Scientist: What is the target, and where does the binder sit on it?

Colleague: The target is the gas vesicle protein GvpO from an unclassified Cognatiyoonia. The site combines a helical surface with a loop and the strand that follows it. Every structure and binding outcome here is a prediction from a model of the interface, with nothing measured.

Scientist: The binder is a nanobody, and numbering runs sequentially along each chain.

The target sequence is: MKHEANVQFKTAQKEVDAPSMLEAISAAKSAVSSMTGQSVDAIVECKRRDGNDWSVSIDVIESHARLGDNDLLATYLVEIGSSGEVVGFCRLRRYHREDRDG

The starting nanobody is: QVQLVESGGGSVQAGGSLRLSCAASGSISSFDIVAWFRQAPGKGREGVAVIKGGRPRYDAVKGRFTISQDNAKNTLYLQMNSLKPEDTAMYYCAATRRRYSDPDSDRQIYEVYWGQGTQVTVSS

Backbone model:
């Protein structure tokens, strides 16, 4: 539950209970890498949702290219709840690294 | 609706062992991924050990923990050996399965279920 807080001996209680952006990204990266077994390539987007939840989009390397760096990537959307837990998890798309130039 | 309930947490001295259990209210074999996560105070929840496709696929602690499942008892286990103070955390059981695949795209939606957690405290 609660960390120490100032003036009531503790820091702000809301900040202790809800994840920051960095904590949400860390949780989402850990969830994606452990659940998919794939290496994180990039954080694509992180948005605060209504309330204290976060929506984090992460690219992982689905498979490496045999030559060059045109890897197959997968984008996962991870919803992180107010206690730092994954409350939503989906693969949005797969694409090759160079597809953006097409 | 699936419920997951952890047990087996407690206090132990460094170098000791604990075995965590996670009982599922439904068939644990129906999940694509079952896992243990942990969360230390002030940190994000991190994956510790994972079974995917019936095989262990992830090991955050370099062989000190062993994940297993007993489908007949609908139970997931985490055997924790050589415990260190940095292993102190709330440990959570998690299970995921594919709910929907969009035939017109590569979109896949997963359901994720969590237990309420069991505390592990490792003292020096």

How do they meet?

Colleague: The binder's Ile33, Phe37 and Thr96 gather around target Met35, while its Val50 and Tyr58 rest against target Ser34. Framework residues Gln39, Arg45 and Trp114 engage the target loop from Ser83 to Val86, and CDR3 runs along the target strand from Phe89 to Arg94.

Scientist: Let's call the best design so far the parent. What happens with tyrosine in place of Val112, in CDR3?

Colleague: It is predicted to diminish binding sharply. Valine sits against target Val86, whereas the tyrosine design cannot be placed on the target reliably. The ring may be too bulky, but that is an inference. The starting design remains the parent.

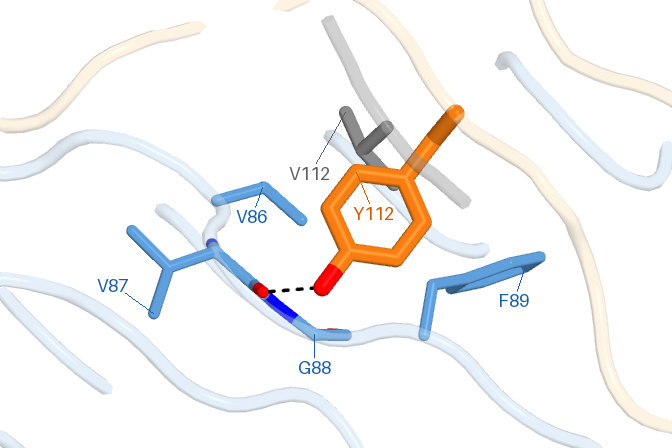
Tyrosine in place of binder Val112 near target Val86 to Phe89, with the old side chain gray, the new one orange and target residues blue. The close-ups each come from a single predicted structure, whose polar contacts are dashed; a bond that most other predictions lack is treated as absent in the text.

Scientist: And proline in place of Tyr58, in CDR2?

Colleague: Predicted binding is about the same, so the parent stays. Contact with target Ser34 is lost here, as is binder Trp114's packing against target Glu85. New hydrogen bonds from binder Lys52 and Arg57 to the target backbone at Thr36 and Gly37 may compensate.

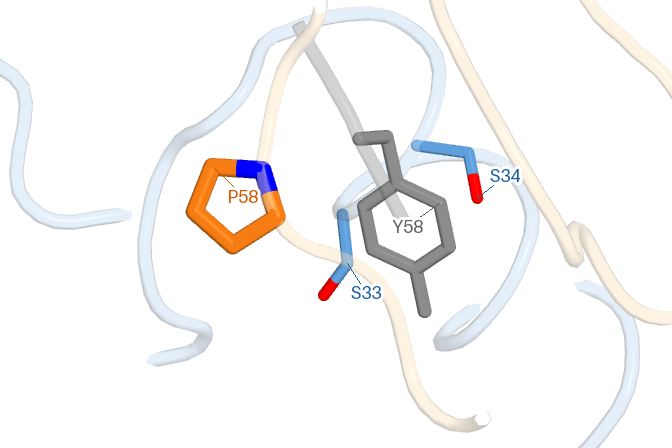
Proline in place of binder Tyr58, beside target Ser33 and Ser34.

Scientist: What about tryptophan in place of Ile33 in CDR1, with glutamate in place of Asp106 in CDR3?

Colleague: Together they are predicted to diminish binding, and neither is kept. Tryptophan touches target Met35, as isoleucine does. Glutamate retains the salt bridge to target Arg94 and adds contact there, but loses the one to target Arg91. Either substitution could be responsible.

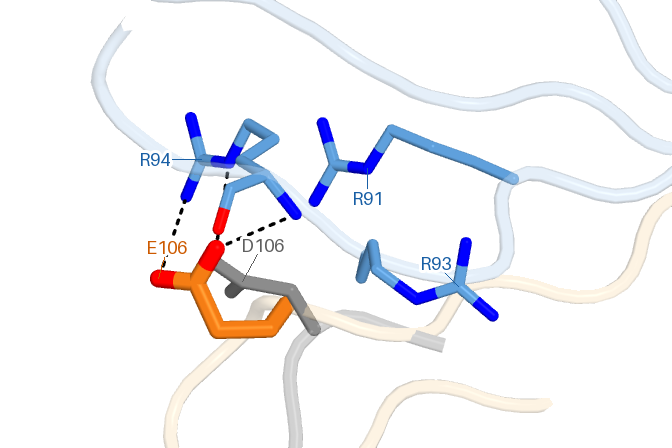
Glutamate in place of binder Asp106, with target Arg91, Arg93 and Arg94.

Scientist: How does methionine in place of Tyr110, in CDR3, fare?

Colleague: It is predicted to diminish binding, so tyrosine stays. Both residues lie against target Phe89 and pair with its backbone, though binder Trp114 loses its packing with target Glu85. A flat aromatic ring may suit the phenylalanine better than a flexible chain.

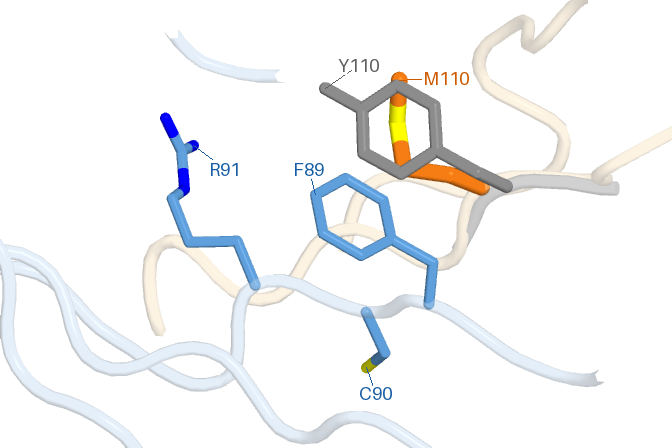
Methionine in place of binder Tyr110, with target Phe89, Cys90 and Arg91.

Scientist: Back in CDR2, what does leucine in place of Tyr58 do?

Colleague: It leaves predicted binding essentially level and is not adopted. Leucine only grazes target Ser34, where tyrosine makes fuller contact. Binder Lys52 gains a hydrogen bond to the backbone of target Thr36, perhaps offsetting the loss.

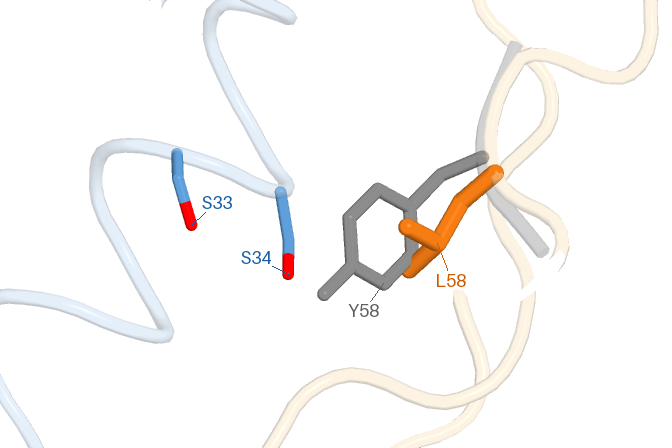
Leucine in place of binder Tyr58, beside target Ser33 and Ser34.

Scientist: And glutamate in place of Gln108, in CDR3?

Colleague: That is predicted to boost binding, and the design becomes the parent. Glutamate preserves glutamine's backbone hydrogen bond and packing with target Arg91 and adds a salt bridge, while binder Asp106 gives up its own bridge to that arginine. Glutamate and glutamine are similar in shape, so the charge probably explains the gain.

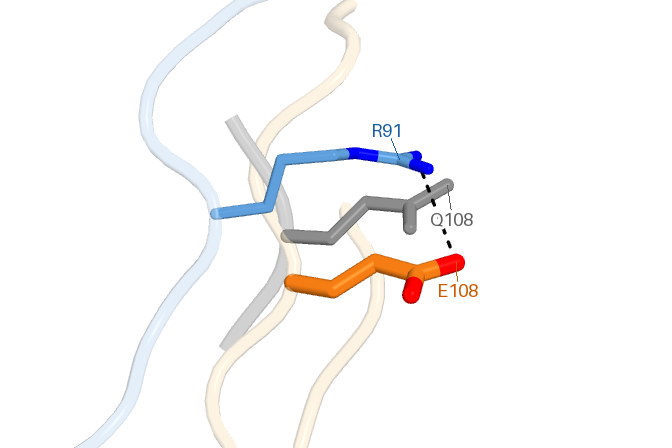
Glutamate in place of binder Gln108, with target Arg91.

Scientist: On that parent, what about aspartate in place of Ile33 and arginine in place of Tyr58?

Colleague: The pair is predicted to diminish binding greatly and is dropped. The original residues touch target Met35 and Ser34, respectively, but the new design has no trustworthy bound arrangement. A charge beside the nonpolar methionine could be costly, though I cannot separate the two effects.

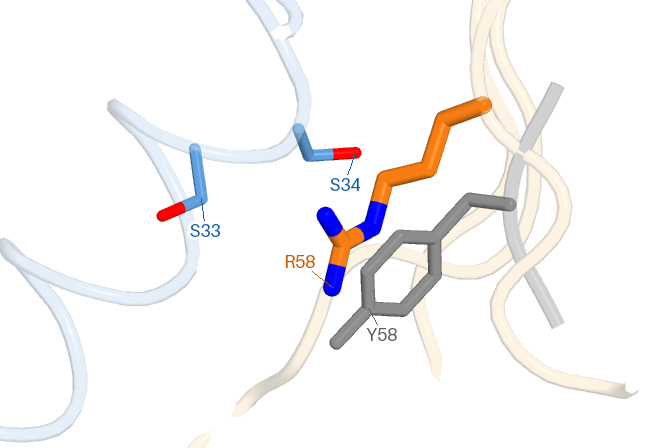
Arginine in place of binder Tyr58, near target Ser33 and Ser34.

Scientist: What comes of alanine in place of Val112?

Colleague: Binding is predicted to diminish, so valine stays. In this parent, valine lightly brushes target Met35, Val86 and Phe89. Alanine makes no consistent contact, and the nanobody shifts, with its Thr96 now against target Phe89. Valine may act as a spacer that helps seat CDR3.

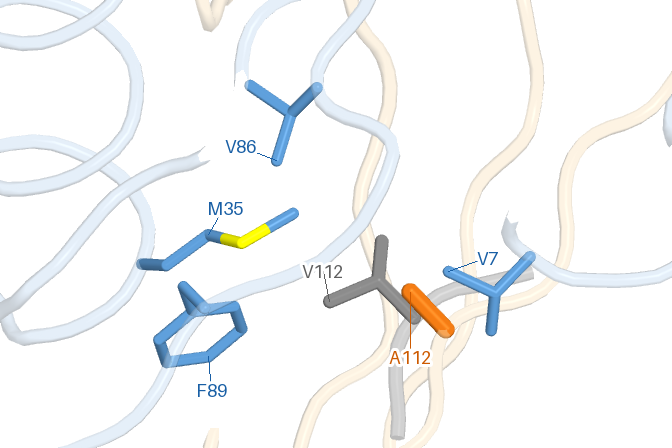
Alanine in place of binder Val112, with target Met35, Val86 and Phe89.

Scientist: And threonine in place of Asp106?

Colleague: Predicted binding hardly changes, and the parent stands. Threonine still touches target Arg93 but loses aspartate's contacts with target Arg91 and Arg94, including the Arg94 salt bridge. The backbone of binder Ser105 picks up hydrogen bonds to both arginines, which may make that bridge dispensable.

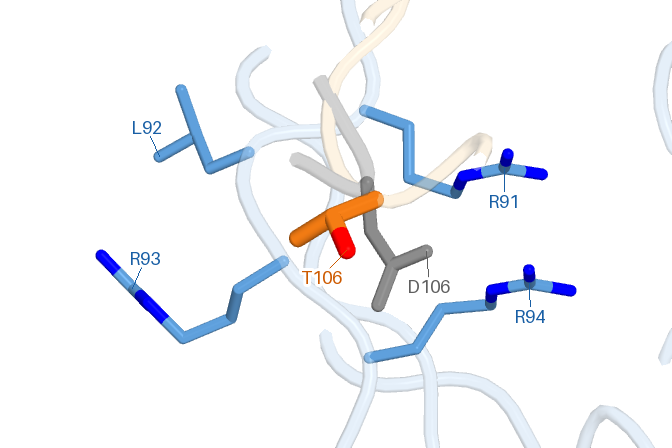
Threonine in place of binder Asp106, along target Arg91 to Arg94.

Scientist: Suppose a design has lysine in place of Arg55 in CDR2 and valine in place of Arg107 in CDR3?

Colleague: It is predicted to boost binding, and both substitutions pass into the parent. Neither residue at binder position 55 holds a contact with the target. At 107, arginine rests against target Leu92, while valine only skims it and target Arg91. These contacts do not explain the gain, and neither substitution can take the credit alone.

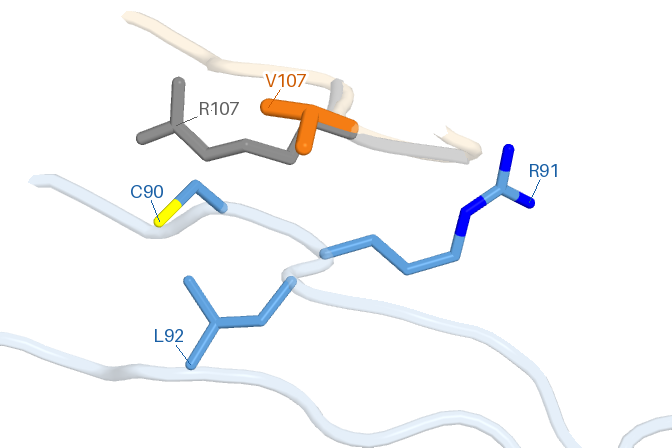
Valine in place of binder Arg107, with target Cys90, Arg91 and Leu92.

Scientist: What does leucine in place of Tyr58 do on this parent?

Colleague: Here it is predicted to diminish binding sharply, so tyrosine remains. The ring now covers both target Ser33 and Ser34, while leucine scarcely reaches Ser34. That broader contact may be why the same substitution is neutral on one parent and costly on another.

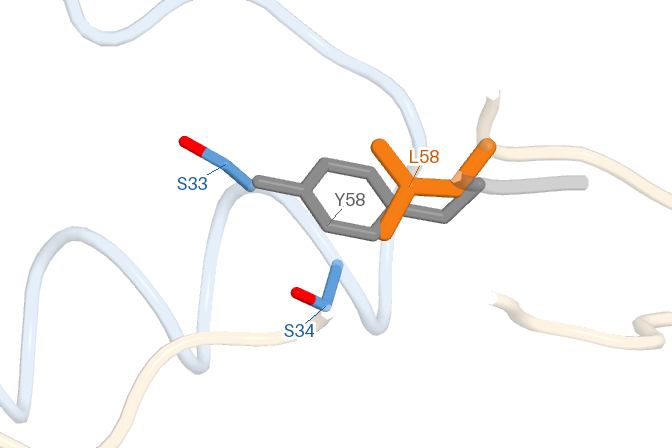
Leucine in place of binder Tyr58, with target Ser33 and Ser34.

Scientist: How about asparagine in place of Tyr58 together with alanine in place of Val112?

Colleague: Binding is predicted to diminish greatly, and the parent is unchanged. Asparagine loses both target serines. Where valine lightly touches target Val86 and Phe89, alanine settles against Val86 and pairs with the backbone of target Val87. Binder Lys52 and Thr96 also gain contacts, so new contacts alone do not make a better design.

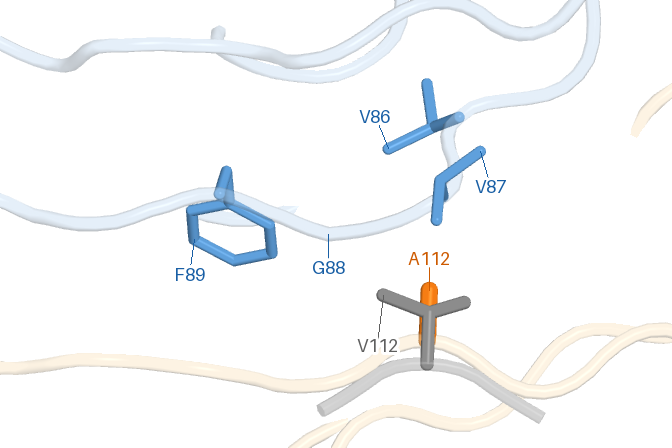
Alanine in place of binder Val112, along target Val86 to Phe89.

Scientist: And valine in place of Tyr58, by itself?

Colleague: It is predicted to diminish binding and is set aside. Valine keeps no regular contact with target Ser33 or Ser34. Binder Arg57 and Asp59 form new hydrogen bonds to that serine patch, but apparently these do not replace the ring's broad surface.

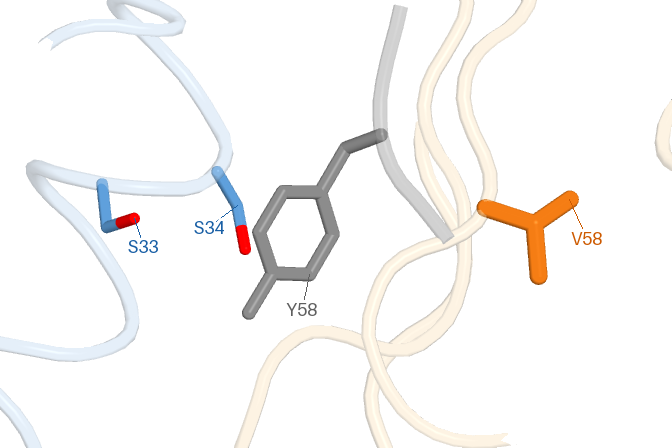
Valine in place of binder Tyr58, beside target Ser33 and Ser34.

Scientist: How does the current parent respond to methionine in place of Tyr110?

Colleague: Once more, methionine is predicted to diminish binding and is not kept. The backbone hydrogen bond and packing with target Phe89 persist, so any difference may lie in how well the side chains fit together.

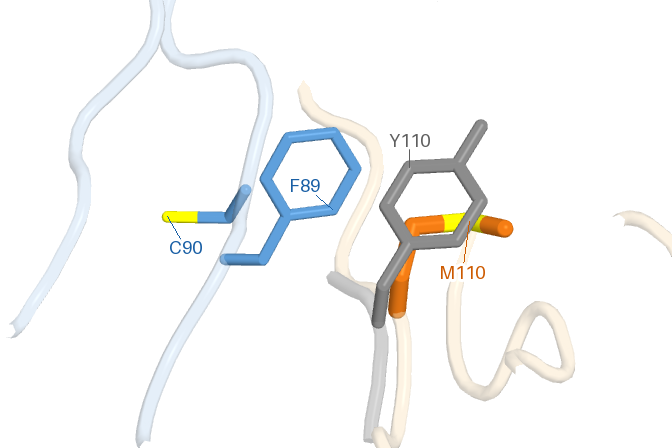
Methionine in place of binder Tyr110, with target Phe89 and Cys90.

Scientist: What about histidine in place of Tyr58, plus glutamine in place of Glu108?

Colleague: This combination is predicted to diminish binding, so the parent holds. Histidine loses contact with the target serines, and glutamine forfeits the salt bridge to target Arg91 while keeping its other contacts there. Both losses could matter, despite a new hydrogen bond from binder Lys52 to the backbone of target Thr36.

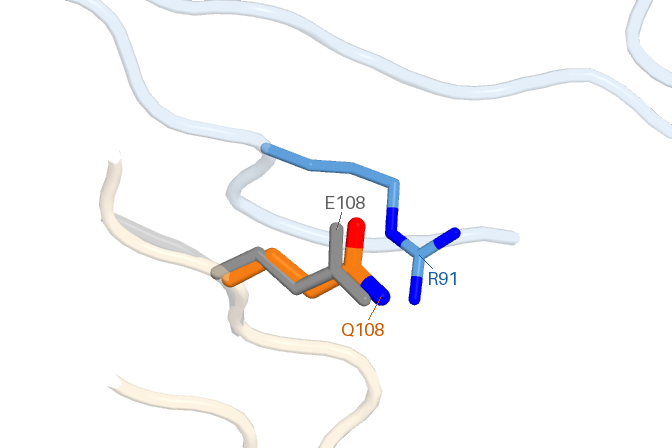
Glutamine in place of binder Glu108, with target Arg91.

Scientist: And leucine in place of Tyr110?

Colleague: Leucine is predicted to diminish binding severely, and tyrosine stays. Both meet target Phe89 through packing and a backbone hydrogen bond, so the contacts leave the drop unexplained. It suggests that being hydrophobic is not enough here.

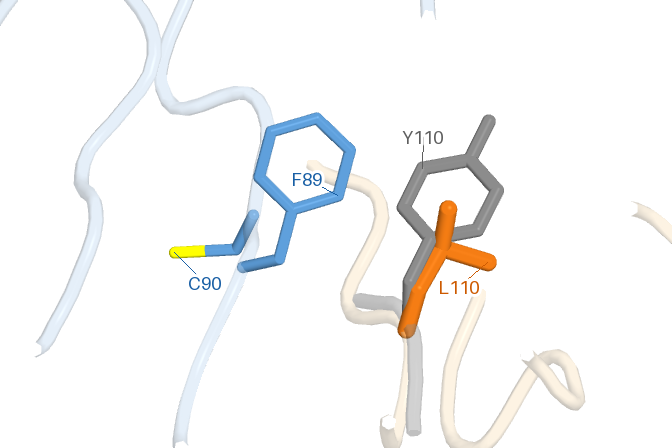
Leucine in place of binder Tyr110, with target Phe89 and Cys90.

Scientist: Near the start of CDR3, what happens with valine in place of Thr96?

Colleague: The substitution is predicted to boost binding and joins the parent. Both side chains lie against target Met35. Valine has nearly threonine's shape, with a methyl group where the hydroxyl was, which probably suits the nonpolar methionine better.

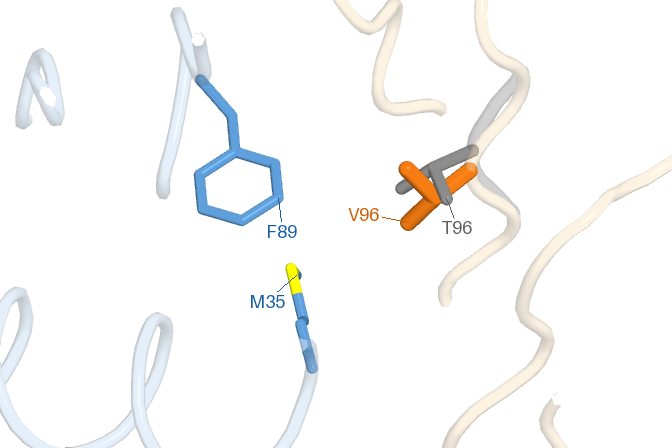
Valine in place of binder Thr96, with target Met35 and Phe89.

Scientist: What about tyrosine in place of Ser101, also in CDR3?

Colleague: Binding is predicted to stay much the same, and serine is retained. Serine has no lasting target contact, and tyrosine just reaches target Arg91. Binder Asp106 trades packing against target Arg93 and Arg94 for a salt bridge to Arg91, and binder Val107 settles against target Leu92, with no evident net benefit.

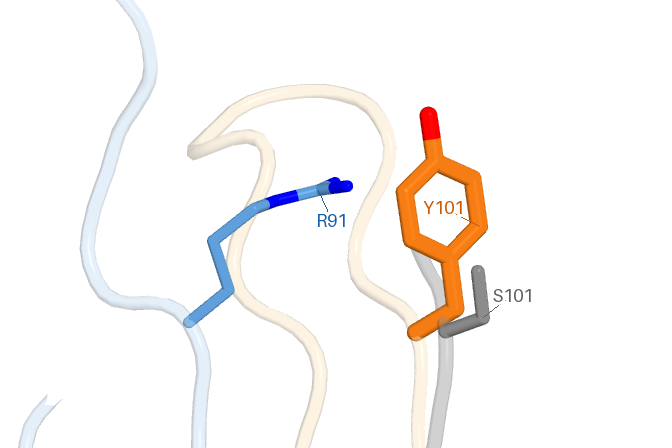
Tyrosine in place of binder Ser101, near target Arg91.

Scientist: And glutamate in place of Tyr110?

Colleague: It is predicted to diminish binding greatly and is not adopted. Glutamate keeps tyrosine's backbone pairing and contact with target Phe89, and binder Val96 and Val112 even gain packing there. A carboxylate is probably a poor substitute for a ring beside that nonpolar surface.

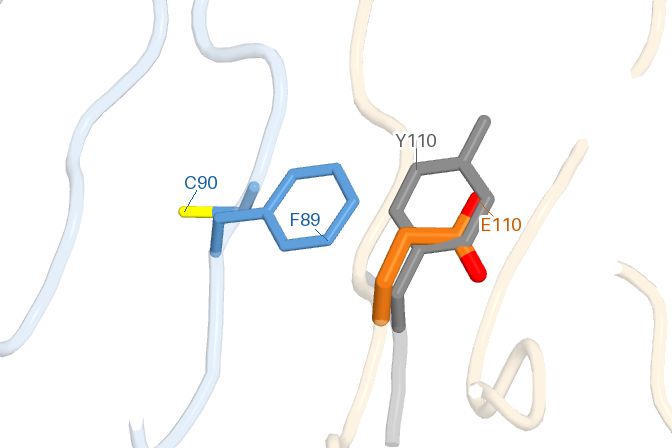
Glutamate in place of binder Tyr110, with target Phe89 and Cys90.

Scientist: Which design comes out best overall?

Colleague: The one with lysine in place of Arg55, valine in place of Thr96, valine in place of Arg107 and glutamate in place of Gln108. Together these are predicted to boost binding greatly over the start, and the interface is modelled with confidence.

Its sequence is: QVQLVESGGGSVQAGGSLRLSCAASGSISSFDIVAWFRQAPGKGREGVAVIKGGKPRYDAVKGRFTISQDNAKNTLYLQMNSLKPEDTAMYYCAAVRRRYSDPDSDVEIYEVYWGQGTQVTVSS

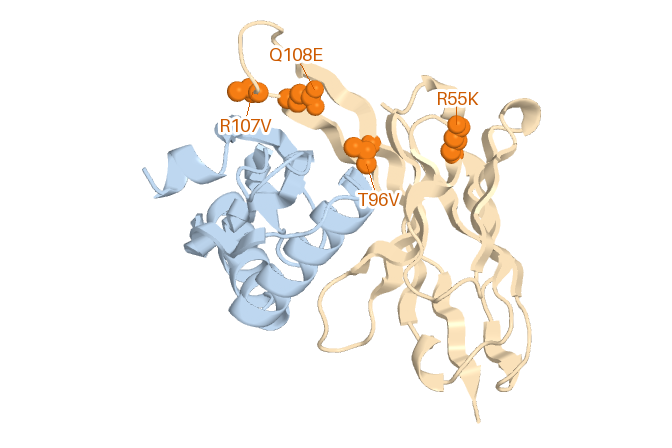
The whole final complex, with the target pale blue, the binder pale orange and side chains that differ from the start as orange spheres.

Scientist: So what does this target want from a binder?

Colleague: The predictions favor a CDR3 that pairs with the backbone of the target strand, placing binder Tyr110 against target Phe89 and binder Glu108 against target Arg91. Around target Met35 they favor nonpolar side chains, with valine at binder position 96 joining Ile33 and Phe37. Binder Tyr58 is worth keeping over target Ser33 and Ser34, although its importance depends on the parent. Binder Trp114 contacts the target loop, but no substitution tests it.

The predictions argue against methionine, leucine or glutamate at binder position 110, and against either shrinking binder Val112 to alanine or enlarging it to tyrosine. Binder positions 101 and 106 look more forgiving. Overall, they favor matching each side chain's size and polarity to its patch of GvpO: nonpolar by Met35, aromatic by Phe89 and acidic by Arg91.